# Nanobody substitutions against a RidA family protein

The target is a RidA family protein from Anaerotruncus.

Target sequence: MEKIATNNAPAAVGPYCQAIKSNGFIFVSGQLPIDTGSGKLLEGSIADQTDCIMNNISEILREAGSGLHKIVKTTILAKDLTKFQEINEAYGRFFKGTPPARACCQVAELPKNAELEIEVICEA

Starting nanobody, numbered sequentially along the chain: DVQLVESGGGLVQAGGSLRVSCAASGRTDRIYITGWFRQAPGKEREFVAAIIKKDGITYYADSVKGRFTISRDSAKNTVYLQMNSLKPEDTAVYYCAAVRIYIEEEDFRPGEFDYWGQGTQVTVSS

Here is the predicted structure of the unmutated complex.
């Protein structure tokens, strides 16, 4: 089991790692749309927030020696699924081939009162 | 919402140097990668160099490696392309471009970039 950490994505601020590499997979903790420099939630559209999250995930995966093309499962947690189409359009730009398996659901609340959180499982 | 303005083009003799600049304005916090493309007469626009805003990692086309250097000044929201040892075949319009998302180096193609400047002419005489 190998801990993955990079300064190019939001730091872990609790009892979790940014990601864990184990048994041929990389498990990436749920990412909020946090600007790494300021440490604050990004102000912007849900598309901007999706871009931010997926860019942060890409930094973590690159540190782990992997990449977006190796993601096998994505979970999307959103406060407001009326924005689902906008999330889909932004999210989809990150995948050039077969998109990963996916679950998406509306949630009552996310940390820091965020509107969106995405986690992924990736091949190493 | 993002505007890119190139400057610094001109005429230079072979073997010479020139620096072009790309100033970004508007919602520059949305820029993830900034790069340079060029287009010679009768040719397709081709990738020259790129820099990732967050970590400063740079990429270069094979034809310019060792001669061109991309850099940035975050305080001015400006990206530079230092072109040394210029050759007549470097003659082209140089375009600044930017994209909001991570893309892989092998996908640095014009169609993947969201924002474009108007271009600046670089002419290298023999």
């Amino acid at each position: 089991m190998e801990k993955i950490a990079t300064n190019n994505a939001p730091a872990a601020v609790g009892p979790y790692c940014q990601a864990i590499k184990s048994n041929g997979f990389i498990f990436v903790s749920g990412q909020l749309p946090i600007d790494t420099g300021s440490g604050k939630l990004l102000e912007g559209s849900i598309a901007d927030q999706t871009d931010c999250i997926m860019n942060n995930i890409s930094e973590i995966l690159r540190e782990a020696g992997s990449g977006l093309h190796k993601i096998v499962k994505t979970t999307i947690l959103a406060k407001d699924l009326t924005k689902f189409q906008e999330i889909n359009e932004a999210y989809g730009r990150f995948f050039k081939g077969t998109p990963p398996a996916r679950a998406c659901c509306q949630v009552a609340e996310l940390p820091k009162n965020a509107e969106l959180e995405i986690e992924v499982i990736c091949e190493a | 919402d993002v505007q890119l303005v190139e400057s610094g083009g001109g005429l230079v003799q072979a073997g010479g140097s020139l620096r072009v600049s790309c100033a970004a304005s508007g919602r520059t916090d949305r820029i993830y990668i900034t790069g340079w493309f060029r287009q010679a007469p009768g040719k397709e626009r081709e990738f020259v160099a790129a820099i990732i805003k967050k970590d400063g990692i740079t990429y270069y086309a094979d034809s310019v490696k060792g001669r061109f250097t991309i850099s940035r000044d975050s305080a001015k929201n400006t990206v530079y392309l230092q072109m040394n040892s210029l050759k007549p075949e470097d003659t082209a319009v140089y375009y600044c471009a930017a994209v909001r998302i991570y893309i892989e180096e092998e996908d640095f193609r014009p169609g993947e970039f969201d924002y474009w400047g108007q271009g600046t002419q670089v002419t290298v005489s023999s």

None of these binders has been made or tested, and all structures and binding effects are computed predictions.

## Round 1: R27Y and K54T

With R27Y in CDR1 and K54T in CDR2, the nanobody is predicted to bind worse than the starting design. Neither residue at position 27 makes a lasting contact. Lys54 hydrogen-bonds to the target's Thr36, Asn56 and Asn8 backbone, whereas threonine, probably too short to reach them, bonds to target Glu59 instead. The starting design remains the running best.

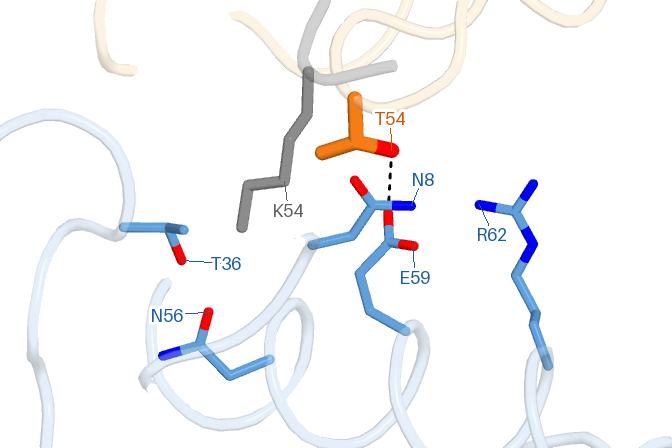
K54T beside target Asn8, Thr36, Asn56 and Glu59, with the old side chain gray, the new one orange and target residues blue. These views use one predicted model apiece and draw its polar contacts as dashes; the description keeps to bonds found in a majority of the models.

## Round 2: Y32R and K54Y

Y32R in CDR1, paired with K54Y, is expected to hurt badly. The variant cannot be placed reliably on the target, so its contacts are unknown. It replaces both the lysine and Tyr32, which rests against target Asn55 and hydrogen-bonds to Glu59, and either change could be responsible.

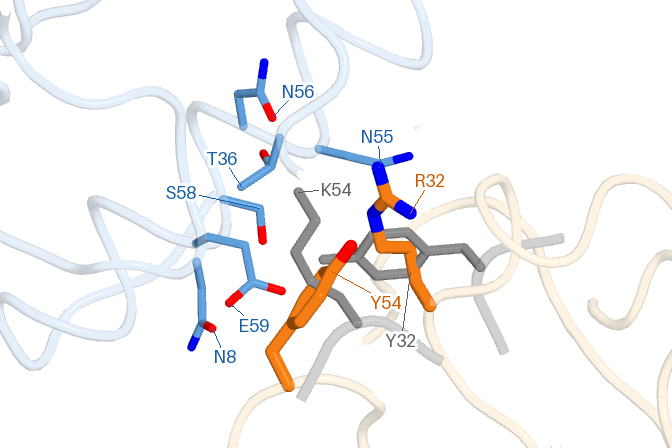
K54Y and Y32R with target Asn8, Asn55, Asn56 and Glu59.

## Round 3: K54H and Y102N

The modelled interface deteriorates with K54H and the CDR3 substitution Y102N. His54 lies against the target's Asn8, Thr36 and Glu59 but makes none of the lysine's hydrogen bonds. Asn102 keeps the backbone bond to target Asn55 and adds a bond to Ser58, yet loses the tyrosine's contact with Arg62. The binder's Arg100 also loses its salt bridge to target Asp48.

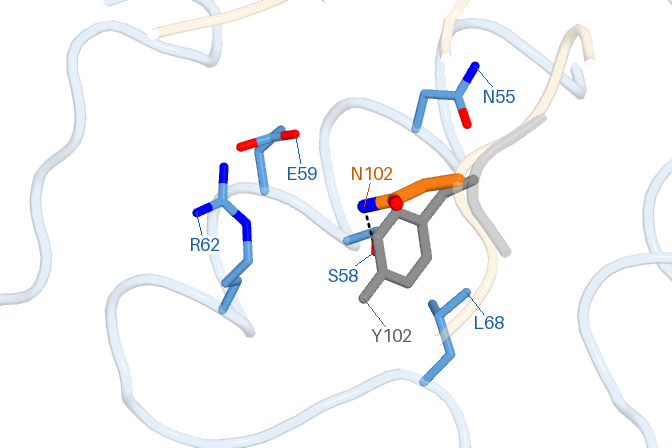
Y102N near target Asn55, Ser58 and Arg62.

## Round 4: R100W and I101L

Together, R100W and I101L in CDR3 are predicted to destabilize the complex severely. No dependable binding mode emerges. Arg100 forms salt bridges with the target's Asp48 and Asp51, while Ile101 sits against its Asp51, Arg93 and Phe94. Tryptophan's lack of charge is a plausible cause, though leucine's different branching may also matter.

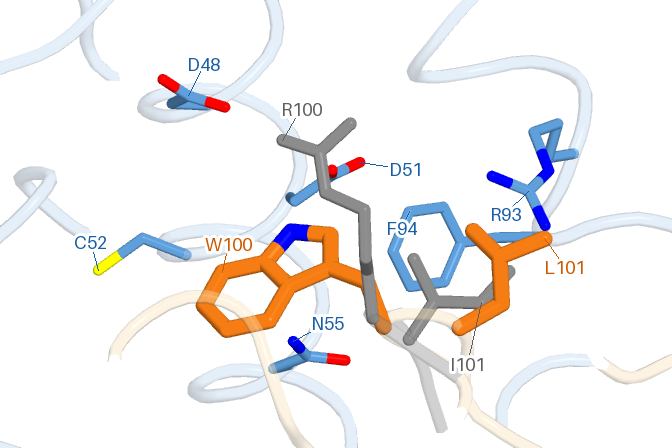
I101L and R100W laid onto the earlier design's pose, with target Asp48, Asp51, Arg93 and Phe94.

## Round 5: R30G and I101V

The design carrying R30G in CDR1 and I101V is predicted to bind worse. Glycine gives up Arg30's contact with target Leu42, its hydrogen bond to the Glu43 backbone and its salt bridge with Asp48. Valine, a carbon shorter than isoleucine, keeps target Asp51 and Phe94 but no longer reaches Arg93. The salt bridge from binder Arg100 to target Asp48 disappears too.

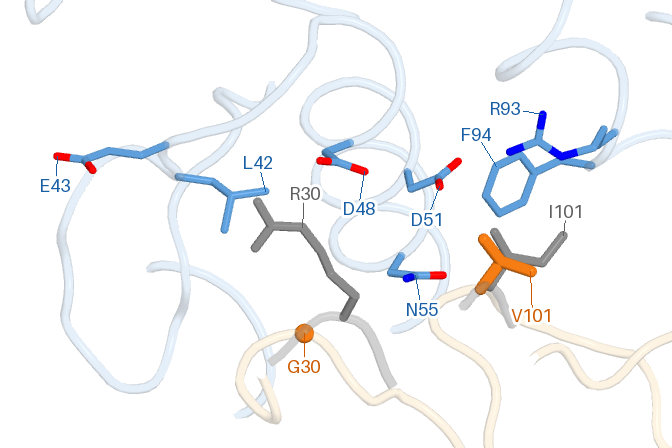
I101V and R30G with target Leu42, Asp48, Arg93 and Phe94.

## Round 6: R100H and E112L

Combining R100H and E112L in CDR3 is expected to hurt greatly. The model finds no trustworthy placement. Histidine is shorter than arginine and mostly neutral, a poor match for the target's aspartates, and leucine cannot reproduce Glu112's salt bridge with target Lys96. Losing charge pairing at both positions may explain the result.

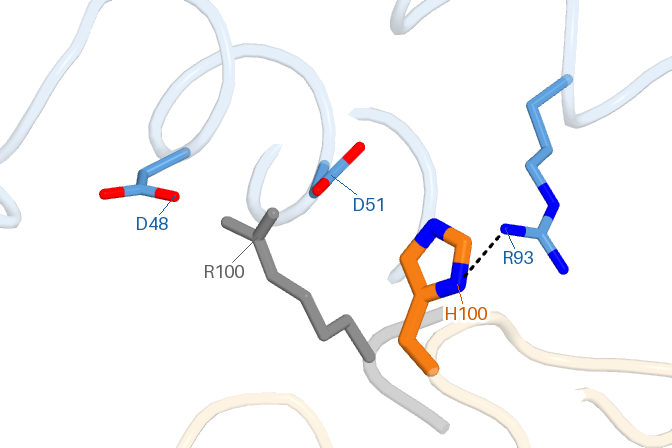
R100H beside target Asp48, Asp51 and Arg93.

## Round 7: Y32H and K54S

Y32H with K54S is predicted to bind far worse. Again, the binder's position on the target is uncertain. Both replacements can form hydrogen bonds, but they may be too short to reach the original partners, target Glu59 for Tyr32 and the Asn8 region for Lys54.

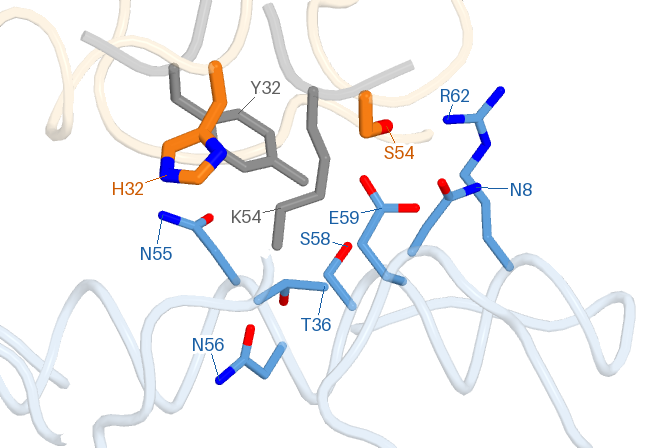
K54S and Y32H with target Asn8, Asn55, Asn56 and Glu59.

## Round 8: K54Q and D55H

The modelled interface improves greatly with K54Q and D55H in CDR2. Glutamine keeps the hydrogen bond to the target's Asn8 backbone and the contacts with Asn8 and Glu59, though not the bonds to Thr36 and Asn56. Asp55 pairs with target Arg62 but also puts negative charge close to Glu59. Histidine rests against Arg62 without that repulsion.

Relieving the repulsion may be worth more than the lost salt bridge, although neither substitution is tried alone. Both carry forward in the new running best.

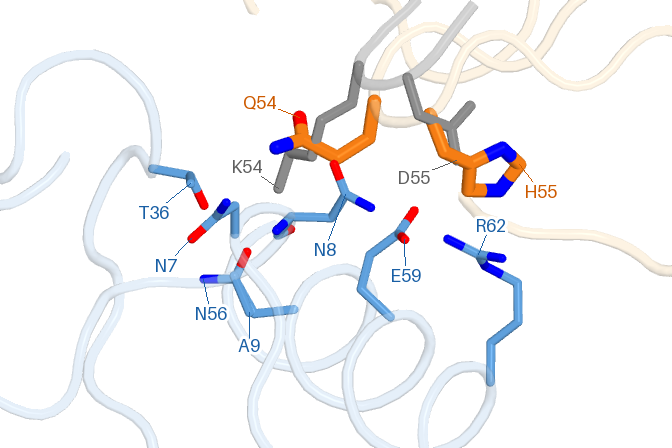
K54Q and D55H among target Asn8, Thr36, Asn56, Glu59 and Arg62.

## Round 9: Y102N and E104Y

Y102N and E104Y, both in CDR3, are predicted to destabilize the complex markedly. Asn102 trades the ring's contact with target Ser58 for a hydrogen bond. Tyr104 lies against target His69 and Lys96, where the glutamate only grazes His69. These contacts do not readily explain so large a decline, though both variants containing Y102N fare poorly.

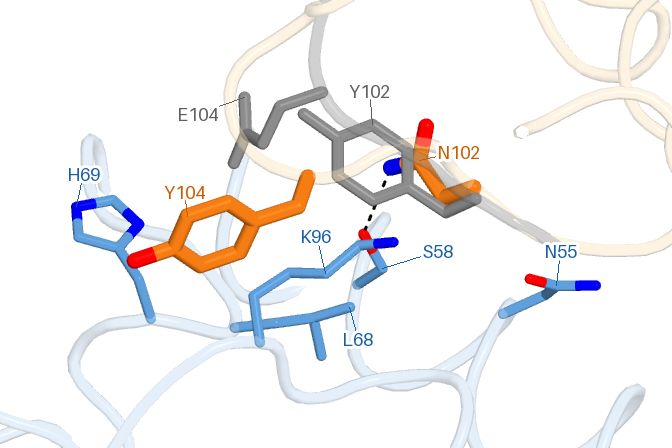
Y102N and E104Y with target Asn55, Ser58, His69 and Lys96.

## Round 10: R30V and Q54F

Introducing R30V and Q54F is expected to hurt substantially. Val30 only brushes target Asp48, with which the arginine forms a salt bridge. Phe54 meets target Thr36 but leaves Asn8 and Glu59, and its ring cannot hydrogen-bond to the Asn8 backbone. A new bond from binder His55 to target Glu59 apparently does not compensate.

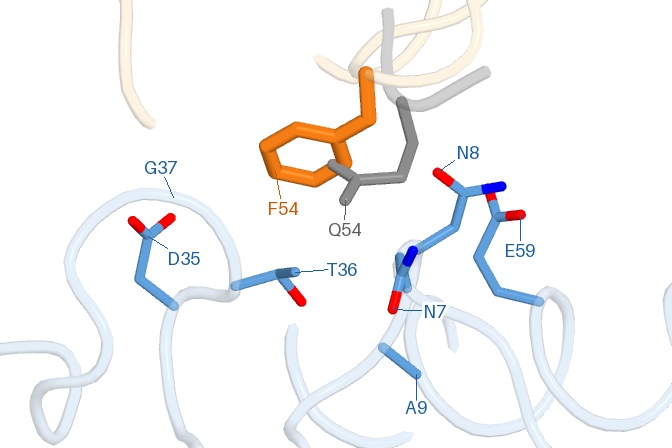
Q54F near target Asn8, Thr36 and Glu59.

## Round 11: I52F and R100Y

The modelled interface deteriorates sharply with I52F in CDR2 and R100Y. Position 52 stays at the fringe of target Glu59. Tyr100 keeps the backbone bond to target Asn55 and touches Asp51, but the salt bridges to Asp48 and Asp51 vanish. Their loss probably outweighs removing a positive charge near target Arg93.

Elsewhere, binder Gln54 loses its bond to the target's Asn8 backbone. Binder Arg27, which bridges to target Asp48 in the running best, also lets go.

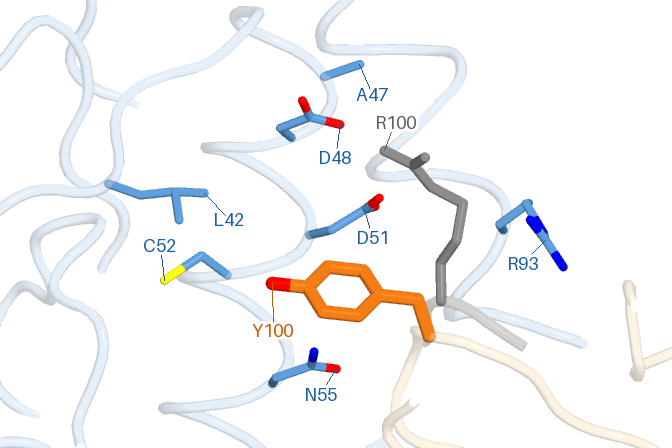
R100Y with target Asp48, Asp51, Asn55 and Arg93.

## Round 12: R30T and Y102F

With R30T and Y102F, the nanobody is predicted to bind worse. Phe102 preserves the contacts with target Asn55 and Ser58 and adds Leu68, while Thr30 gives up target Asp48 and finds no lasting partner. The contacts point toward position 30, but a cost from removing the tyrosine's hydroxyl cannot be excluded.

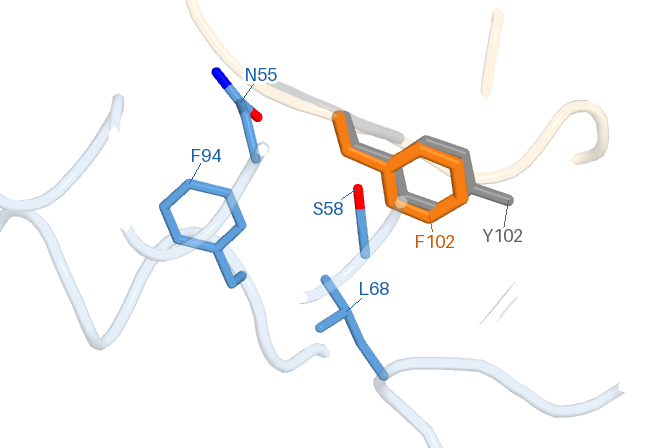
Y102F beside target Asn55, Ser58 and Leu68.

## Round 13: Y32M and Y102A

The pair Y32M and Y102A is predicted to destabilize the complex strongly. Met32 still touches target Asn55 but lacks the hydroxyl that bonds to Glu59. Ala102 retains only its backbone bond to target Asn55, and binder Arg100 loses its salt bridge with target Asp51. Binder Glu104 gains bonds to target His69 and the Leu68 backbone, which seem a poor exchange for these central contacts.

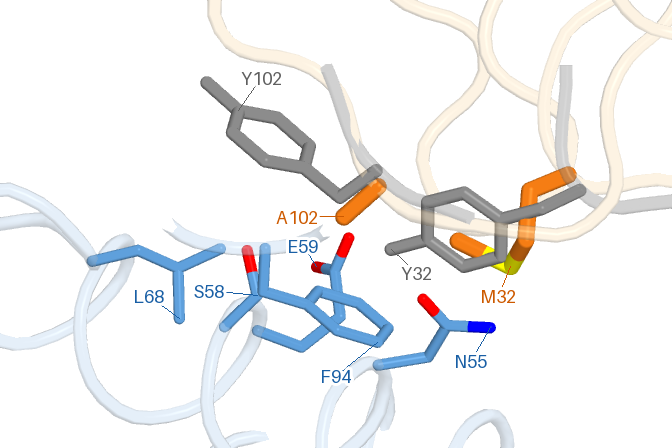
Y102A and Y32M with target Asn55, Ser58 and Glu59.

## Round 14: R30Y and Y32W

R30Y and Y32W together are expected to hurt. Tyr30 replaces the salt bridge by lying against target Leu42 and Asp48 and bonding to the Glu43 backbone. Trp32 covers target Asn55 and Glu59 but loses the hydrogen bond to Glu59. That bond may matter more than added aromatic surface, though the pairing leaves this open.

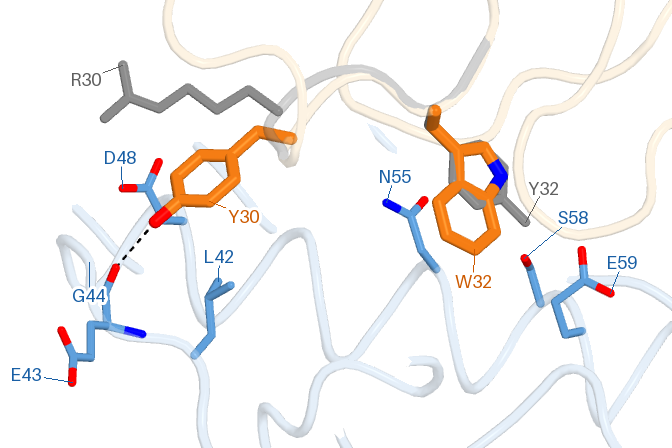
Y32W and R30Y with target Leu42, Glu43, Asp48, Asn55 and Glu59.

## Round 15: I101A and Y102R

The variant with I101A and Y102R is predicted to bind much worse. Its placement is too uncertain for contacts to be assigned. Alanine removes most of the side chain that meets target Asp51, Arg93 and Phe94, and arginine could bring positive charge close to target Arg62.

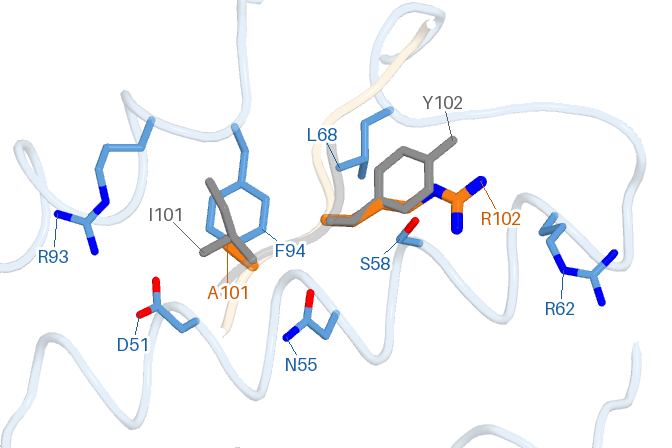
Y102R and I101A with target Asp51, Ser58, Arg62, Arg93 and Phe94.

## Round 16: R30L and I57G

R30L, with I57G in CDR2, is predicted to stabilize the complex. Leu30 exchanges the salt bridge for close contact with target Leu42 and Asp48, suggesting that a nonpolar side chain of suitable reach can serve here. Gly57 gives up only a glancing contact with target Arg62.

Binder Tyr32 gains a hydrogen bond to target Ser58, Gln54 gains one to target Asn56, and His55 takes over Gln54's side-chain contact with target Asn8. Glycine may let CDR2 settle differently, but the credit cannot be divided. Both substitutions join the running best.

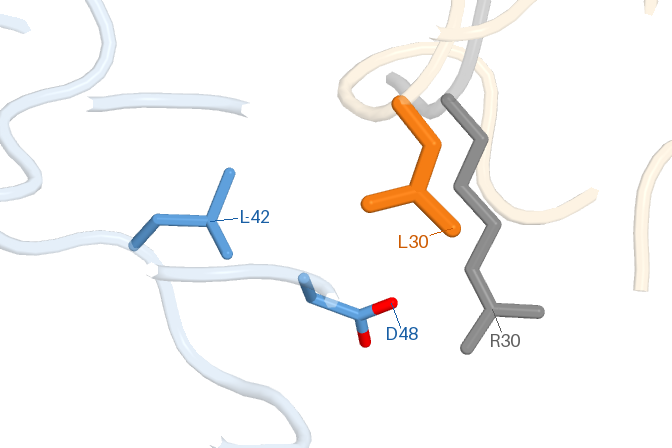
R30L beside target Leu42 and Asp48.

## Round 17: H55E and Y102D

The modelled interface deteriorates considerably with H55E and Y102D. In the running best, His55 touches target Asn8, Glu59 and Arg62 and hydrogen-bonds to Glu59. Glutamate keeps only a faint contact with Asn8, perhaps because Glu59 repels it. Asp102 gains a hydrogen bond to target Ser58 and a salt bridge with Arg62 but loses the tyrosine's contact with Leu68. The new bonds made by binder Tyr32 and Gln54 in round 16 also disappear.

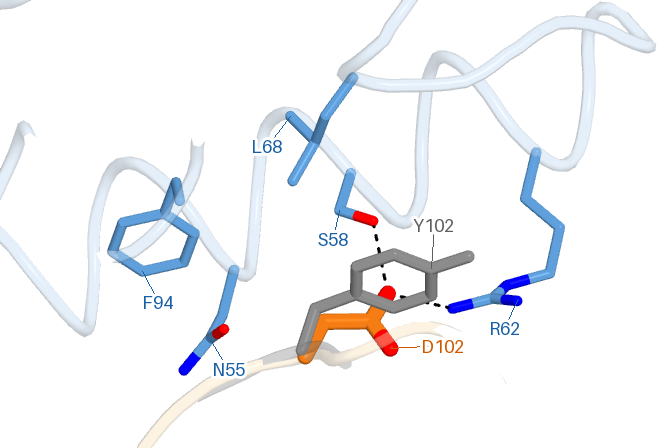
Y102D with target Asn55, Ser58, Arg62 and Leu68.

## The resulting design

The overall best is the round 16 design, carrying R30L, K54Q, D55H and I57G. It is predicted to bind far better than the start, and its interface is modelled with confidence.

Final sequence: DVQLVESGGGLVQAGGSLRVSCAASGRTDLIYITGWFRQAPGKEREFVAAIIKQHGGTYYADSVKGRFTISRDSAKNTVYLQMNSLKPEDTAVYYCAAVRIYIEEEDFRPGEFDYWGQGTQVTVSS

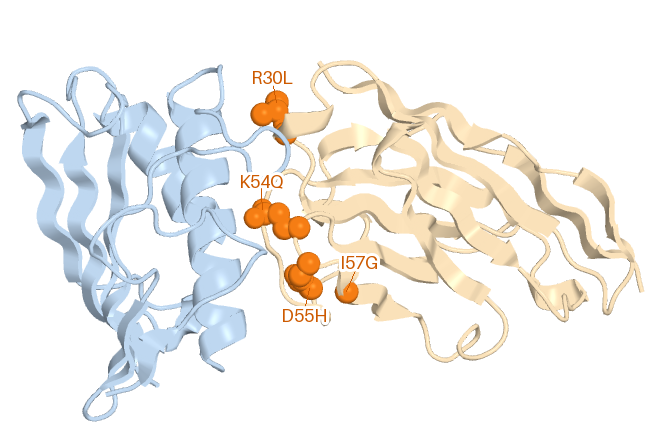
The whole final complex, with the target pale blue, the binder pale orange and side chains that differ from the start as orange spheres.

## What this target wants from a binder

The predictions favor keeping the CDR3 core. Binder Arg100 supplies positive charge to target Asp48 and Asp51, Ile101 fits against target Arg93 and Phe94, and Tyr102 lays a ring against target Ser58 and Leu68. The backbones of binder residues 100 and 102 bond to target Asn55. Binder Glu112 and Asp114 pair with target Lys96 and Arg93, respectively.

In CDR1, the favored arrangement has Arg27 bridging to target Asp48, leucine at position 30 against target Leu42, and Tyr32 bonding to target Ser58 and Glu59. In CDR2, it has a long polar side chain at position 54 reaching the target's Asn8 backbone, histidine at 55 beside target Glu59 and Arg62, and glycine at 57.

The predictions discourage acids at binder position 55, short or aromatic residues at 54, very short ones at 30, smaller ones at 101, and replacing Arg100, Tyr32 or Tyr102. Because every substitution comes paired with another, these preferences are inferences from combinations.